The target was ribosome-binding factor A.

Target sequence: MSRRTDKVNELLRREIGTTIQRDFEFPGTIVTVIEVEVTDDLKEGKVWVGVVGKMAPSQVLEKLNSRHGLIQSAVARRVVLRNTPRLTFRLDDSAQRGVDLVNLLEDIDKNLPKAPPADAENDGE

Starting minibinder: MEDELLEVFSDKEARRAFLRMIDKAQNGEYKSEEELQKDLEIVAKAFGKKFGDDEDFKESIKDAKEAAKKGEAGESTAQILQFIFKQLRKQ

In silico complex, binder last:
Amino acid sequence: MSRRTDKVNELLRREIGTTIQRDFEFPGTIVTVIEVEVTDDLKEGKVWVGVVGKMAPSQVLEKLNSRHGLIQSAVARRVVLRNTPRLTFRLDDSAQRGVDLVNLLEDIDKNLPKAPPADAENDGE
Amino acid sequence: MEDELLEVFSDKEARRAFLRMIDKAQNGEYKSEEELQKDLEIVAKAFGKKFGDDEDFKESIKDAKEAAKKGEAGESTAQILQFIFKQLRKQ
Repeated sequence: MSRRTDKVNELLRREIGTTIQRDFEFPGTIVTVIEVEVTDDLKEGKVWVGVVGKMAPSQVLEKLNSRHGLIQSAVARRVVLRNTPRLTFRLDDSAQRGVDLVNLLEDIDKNLPKAPPADAENDGE
Repeated sequence: MEDELLEVFSDKEARRAFLRMIDKAQNGEYKSEEELQKDLEIVAKAFGKKFGDDEDFKESIKDAKEAAKKGEAGESTAQILQFIFKQLRKQ
């Protein structure tokens, strides 16, 4: 993996994330740019998007794609690159899986009996 | 990888602070910037025990704190989520 593309990936991730947060509204939904993967020639960039909330991930993707040109132009204005890669948005379900795991841990704690009084602690055998 | 995140979120306080950040980003807003910053600090401290030397973590926390100072709860939460989910993708 090239060092140049790593820095470009991270730069674009930040600027695309900022553009989405500033210029879009997703009611009740967190949309985050998880990772950007540009090609070695810097002509194309895959944008992995995580979605957590009320909107279906497909609805988020449709909204991003329907305004693709606006996103592309806004990123080009903020990012000083020779050529801004052509962006393609993809869903990454690791965001939802991660939140589901955290909620599972919380549900387990809520459904566990509280520790009994000290004189009863030995009954677990 | 996933085991490390489970370790962080086994801390009840950190887990509940994280879930509050998600809930407020989805369903409401913090009453003040200070309350957002407090929850972020709880989460950052717990992550710092495991990821404190990680450069990606340091950058994500810096960005999340800057957003929190501006009252941008959605952006602050998104920065933390970005780091968490990047770790879940690593193998």

Nothing was measured in a laboratory: all structures and effects on binding were computational predictions.

The first mutant changed binder Asn27 to Glu, where the amide had hydrogen-bonded to target Lys54. The mutation was predicted to be neutral, so the starting design remained the template, the best design so far. Glu27 formed a salt bridge with the same lysine, perhaps worth little more than the bond it replaced.

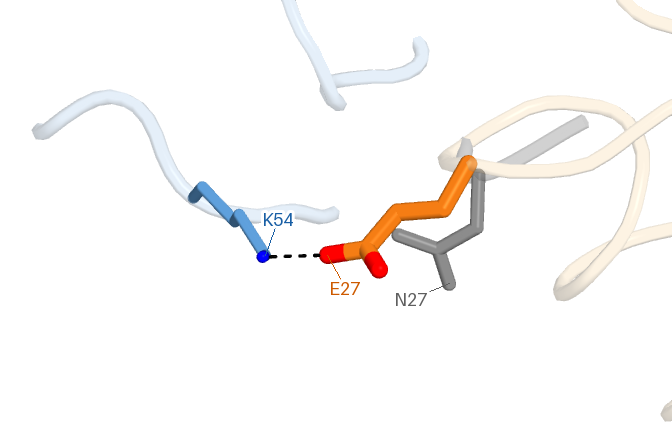
Asn27 to Glu beside target Lys54, with the old side chain gray, the new one orange and target residues blue. Throughout, dashed lines are the polar contacts of just the one model drawn; some don't hold up in repeat predictions, and the text doesn't count them.

Phe9 to Met was paired with Arg15 to Lys. Both original residues had touched target Val102, and Arg15 also lay against Leu105 and formed salt bridges with Glu106 and Asp109. Predicted binding was essentially unchanged. Met9 still met Val102 and Lys15 kept the salt bridges, suggesting that similar chemistry sufficed.

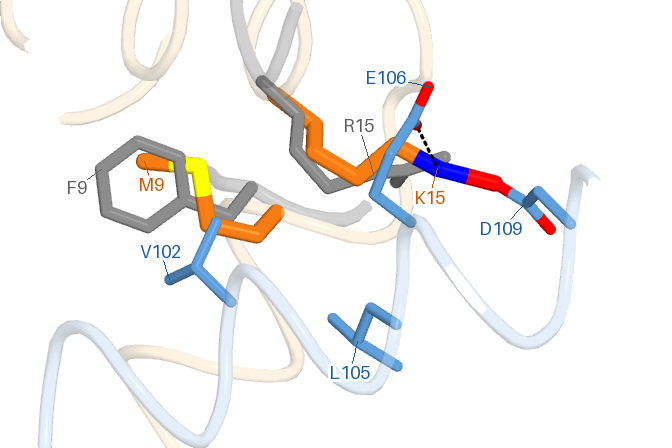
Arg15 to Lys and Phe9 to Met near target Val102, Leu105, Glu106 and Asp109.

Next came Leu19 to Asn with Ala78 to Gln. Leu19 had rested on target Val102 and Glu106, while Ala78 made a backbone hydrogen bond to target Thr32. Together they were predicted to be neutral. Asn19 only grazed the target and Gln78 hydrogen-bonded to Thr32, so the effects may have been small or offsetting.

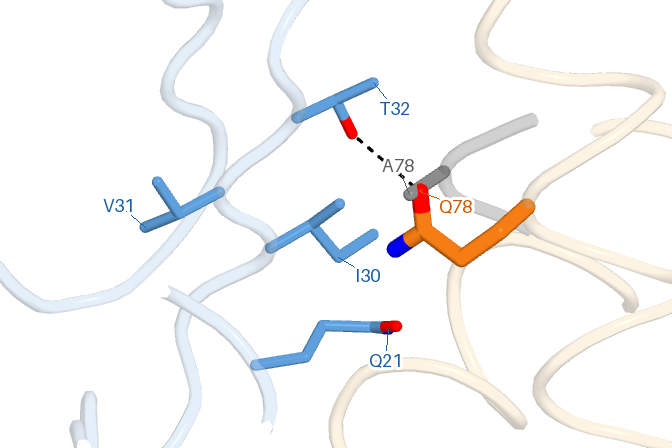
Ala78 to Gln among target Gln21, Ile30, Val31 and Thr32.

Phe18 to Arg and Phe85 to Tyr altered rings that had contacted target Val102, and target Ile34 and Ala95, respectively. This mutant was a far poorer predicted binder. It could not be placed reliably on the target. Burying a charge or a hydroxyl against nonpolar residues was plausibly costly, though neither mutation was tested alone.

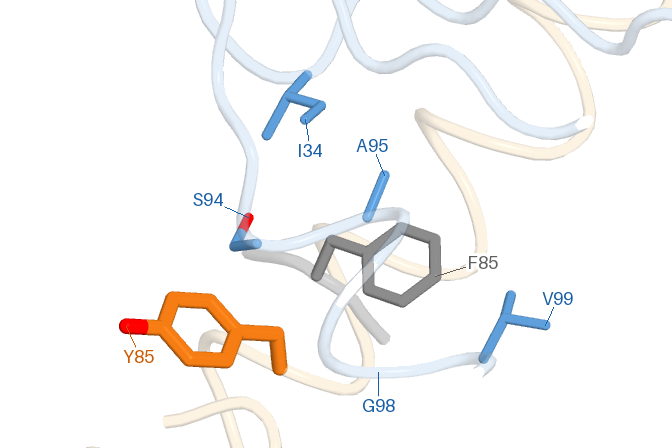
Phe85 to Tyr, overlaid on the template's pose, with target Ile34, Ser94, Ala95, Gly98 and Val99.

Phe9 to Tyr, beside target Val102, was combined with Arg89 to Ala. The arginine had leaned on target Trp48 and formed salt bridges with Glu35, Glu37 and Asp92. The combination was predicted to be deleterious. Tyr9 shifted to target Leu105, Ala89 hardly reached the surface, and binder Arg16 lost target Glu106. Leaving the acidic patch without a partner was a likely cause, although Tyr9 may have contributed.

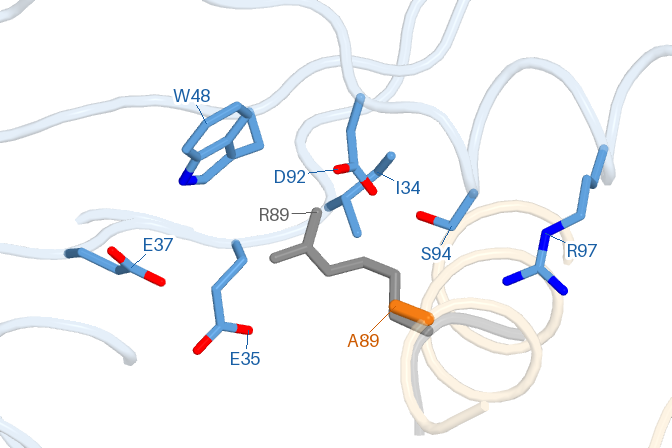
Arg89 to Ala facing target Glu35, Glu37, Trp48 and Asp92.

Phe9 to Ile and Ala78 to Arg revisited the positions touching target Val102 and Thr32, respectively. The result was a much poorer predicted binder, with no dependable bound arrangement. Since Met9 and Gln78 had been tolerated in other pairs, isoleucine's branching or arginine's size and charge may have been responsible.

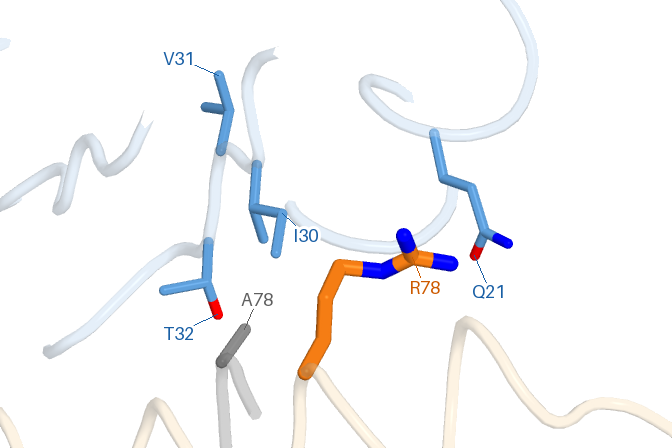
Ala78 to Arg near target Gln21, Ile30, Val31 and Thr32.

In the binder's first helix, Leu6 to Trp enlarged a side chain lying against target Leu101 and Leu105. The predicted effect was neutral. Trp6 touched the same leucines, so its extra bulk apparently added little.

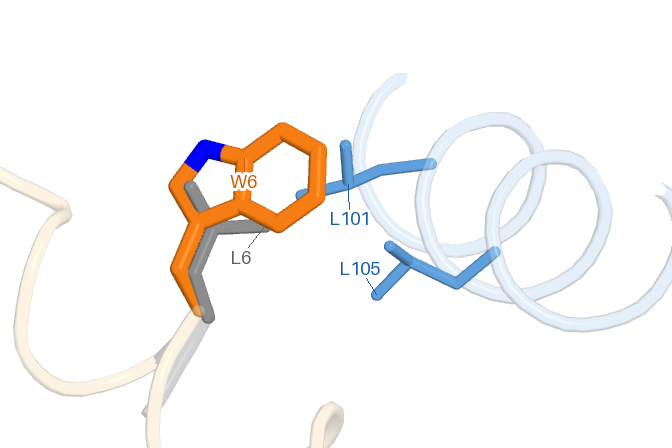
Leu6 to Trp against target Leu101 and Leu105.

Nearby, Glu2 to Phe replaced a residue that only brushed target Leu101. This mutant was neither a better nor a poorer predicted binder. Phe2 did settle against Leu101, but a contact so near the chain's end may have been too mobile to matter.

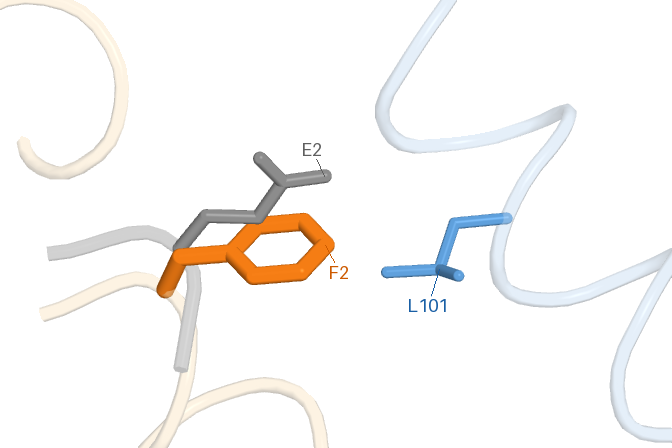
Glu2 to Phe beside target Leu101.

Leu88 to Glu put a charge where the binder's fifth helix skimmed target Ser94 and Gly98. It was predicted to be neutral. Glu88 made only glancing contact with target Ser94 and Arg97, consistent with a tolerant position at the rim.

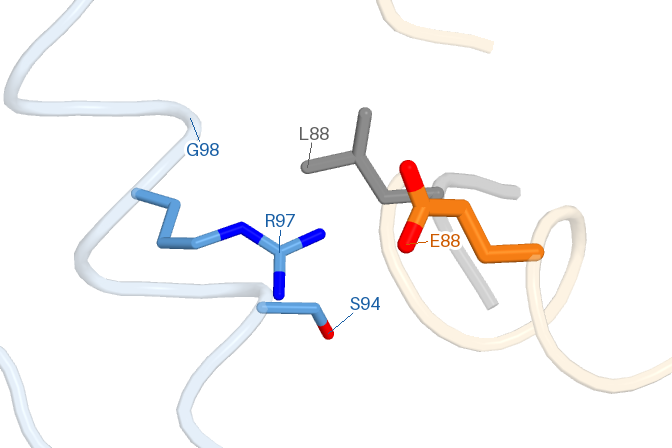
Leu88 to Glu near target Ser94, Arg97 and Gly98.

Gln26 to Ile changed a second-helix residue that sat on target Gly28 and Ile30. The mutant was a far better predicted binder and became the template. Ile26 kept those contacts and also reached target Val52, Gly53 and Lys54, while binder Phe9 moved from target Val102 to Leu105. A compact, branched side chain probably fitted this largely nonpolar patch better than a flexible amide.

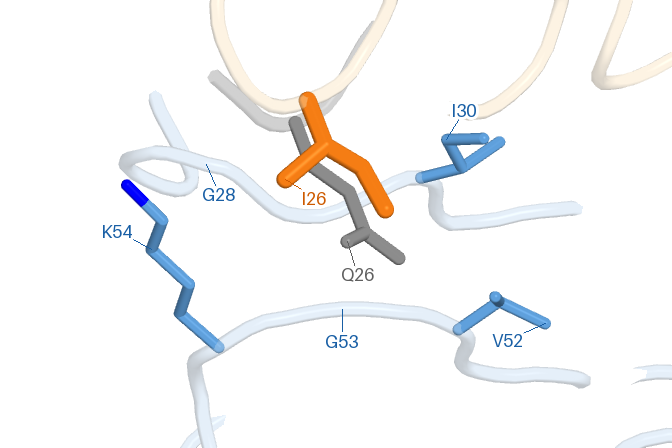
Gln26 to Ile with target Gly28, Ile30, Val52, Gly53 and Lys54.

On that template, Gly74 to Lys was joined by Gln82 to Leu. Gly74 had scarcely touched target Ile30, while Gln82 contacted target Arg13 and Thr32 and hydrogen-bonded to the backbone of Ile34. The pair was predicted to be beneficial, and both were carried forward. Lys74 hydrogen-bonded to the backbone of target Phe26 and Thr29, and Leu82 nestled against Thr32 and Ile34. Either the new polar anchor or the nonpolar fit on the strand could have supplied the gain.

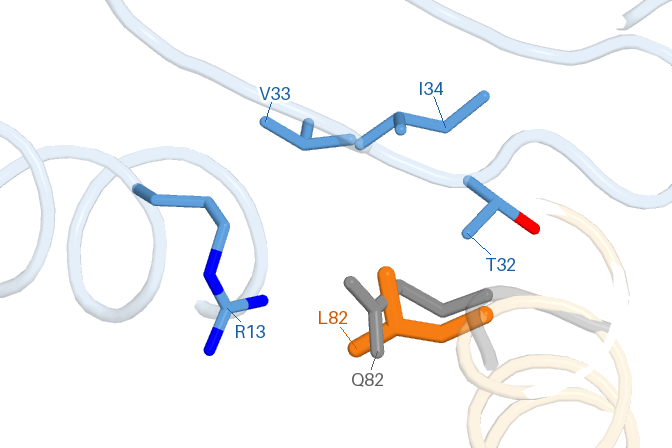
Gln82 to Leu beside target Arg13, Thr32, Val33 and Ile34.

Phe47 to Met altered a third-helix residue with no lasting target contact. The prediction was neutral. Met47 also stayed clear of the interface, and the binder's fold presumably accommodated either side chain.

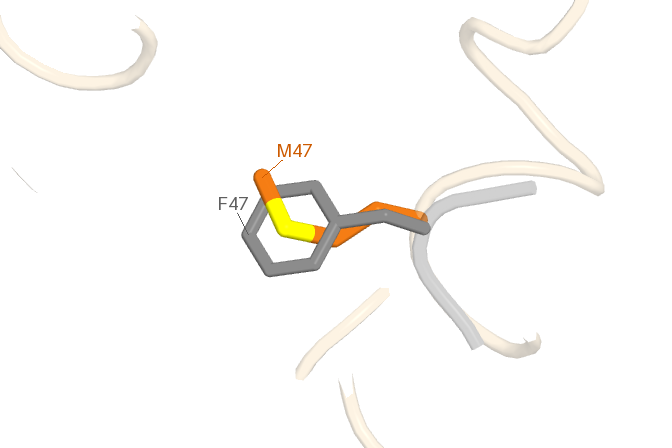
Phe47 to Met, with no target residue near enough to show.

Leu81 to Lys replaced a side chain seated on target Ile30 and Val52. It was predicted to be strongly deleterious. No reliable complex emerged, most likely because a charged amine would have had to shed water to occupy this hydrophobic patch.

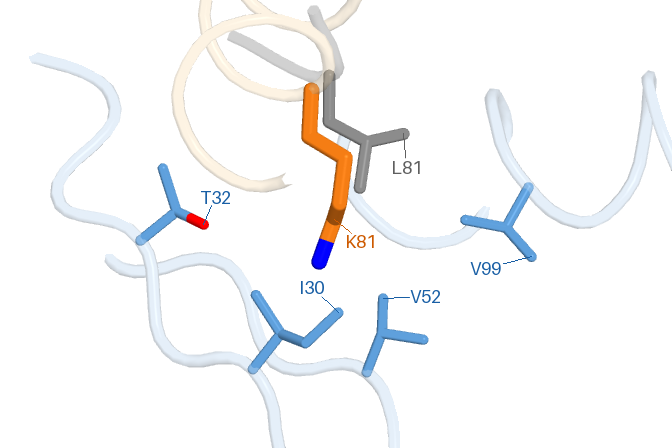
Leu81 to Lys among target Ile30, Thr32, Val52 and Val99.

Ile26 to Thr returned to the position that, in the current template, touched target Gly28 and Ile30. The mutant was a comparable predicted binder, and Ile26 was retained. Thr26 preserved those contacts. Threonine and isoleucine both branch at the beta carbon, unlike glutamine, suggesting that shape mattered more here than hydrophobicity alone.

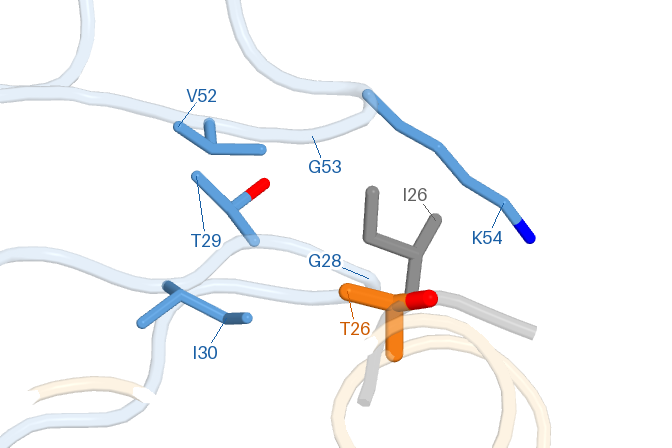
Ile26 to Thr near target Gly28, Thr29, Ile30 and Val52.

Lys31 to His accompanied Ile84 to Pro. Lys31 lay in a binder loop without persistent target contact, and Ile84 just grazed target Leu101. This was a poorer predicted binder. Neither new residue engaged the target steadily, but binder Phe9 and Phe18 lost target Leu105. Proline, which lacks a backbone amide hydrogen, may have distorted the fifth helix, though its effect was not isolated.

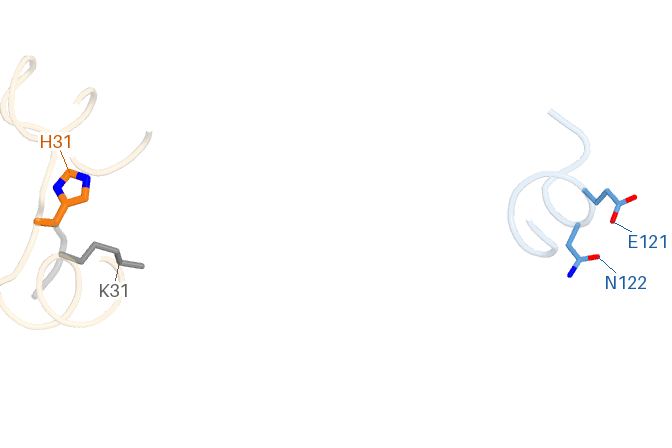
Lys31 to His with target Glu121 and Asn122.

Arg15 to Tyr and Asp63 to Tyr replaced the salt-bridge partners of target Asp109 and Arg14, respectively; Arg15 had also lain along target Leu105 and Ile108. The predicted effect was deleterious. Tyr15 touched the same neighbours and Tyr63 hydrogen-bonded to Arg14, so the loss of charge pairing at one or both sites was the likely cost.

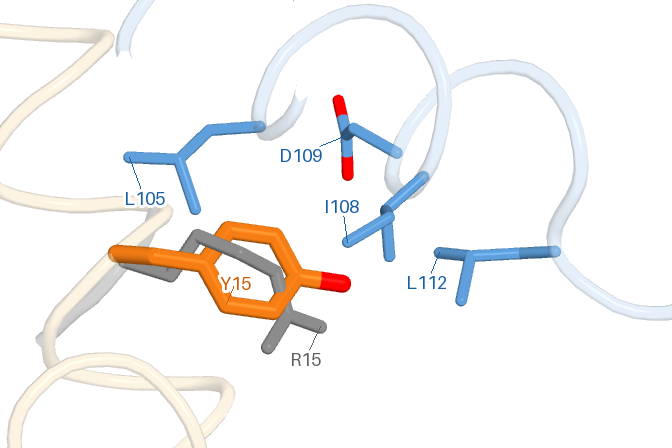
Arg15 to Tyr beside target Leu105, Ile108, Asp109 and Leu112.

Asn27 to Leu changed a residue that by now only brushed target Lys54. It was predicted to be neutral. Leu27 found no stable partner, which, like the earlier glutamate result, suggested that this position contributed little.

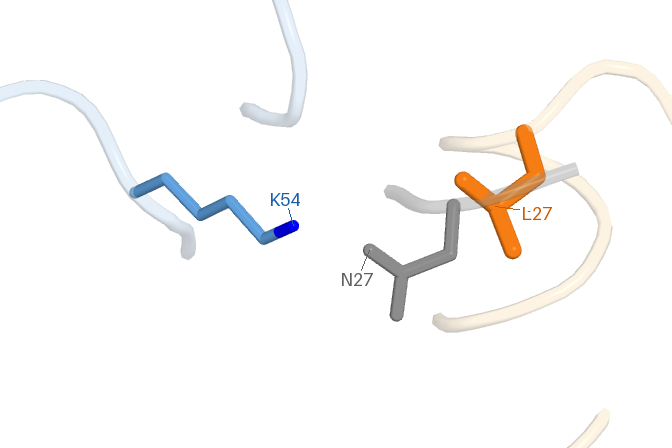
Asn27 to Leu near target Lys54.

The best design overall carried Gln26 to Ile, Gly74 to Lys and Gln82 to Leu. It was a far better predicted binder than the start, with a confidently modelled interface.

Final sequence: MEDELLEVFSDKEARRAFLRMIDKAINGEYKSEEELQKDLEIVAKAFGKKFGDDEDFKESIKDAKEAAKKGEAKESTAQILLFIFKQLRKQ

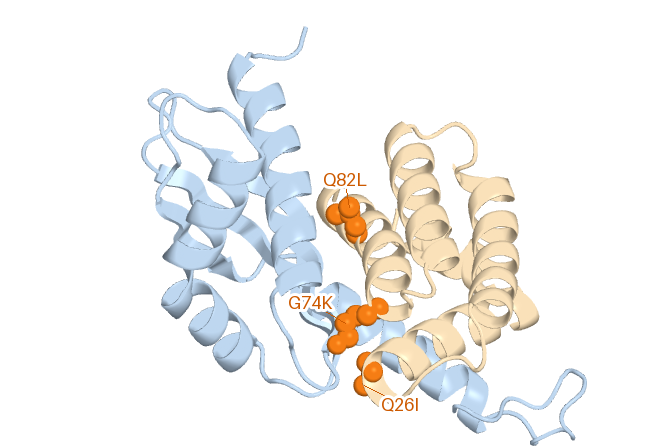
The final complex, with the target pale blue, the binder pale orange and the side chains that differ from the start as orange spheres.

Against this target, the predictions favored nonpolar coverage of two surfaces. On the target's strands, binder Leu81 covered Ile30 and Val52, while binder Leu82 and Phe85 covered Thr32 and Ile34. Beside them, binder position 26 did best with a beta-branched residue, Ile or Thr. On the target helix bearing Val102 and Leu105, the contacts came from binder Phe9, Phe18, Leu19 and Ile22.

Around these surfaces, the favored design offered complementary polar groups: binder Arg89 for target Glu35 and Asp92, a positive residue at binder position 15 for target Asp109, binder Asp63 for target Arg14, and binder Lys74 for the target backbone at Phe26 and Thr29. These preferences were less certain because they rested on paired mutations.

The clearest thing to avoid was lysine at binder position 81. Paired mutants also cautioned against making positions 18 and 85 more polar, combining Ile9 with Arg78, removing the flanking salt bridges, and putting proline in the fifth helix. Extra bulk or charge at binder positions 2, 6, 27 and 88 brought no predicted gain.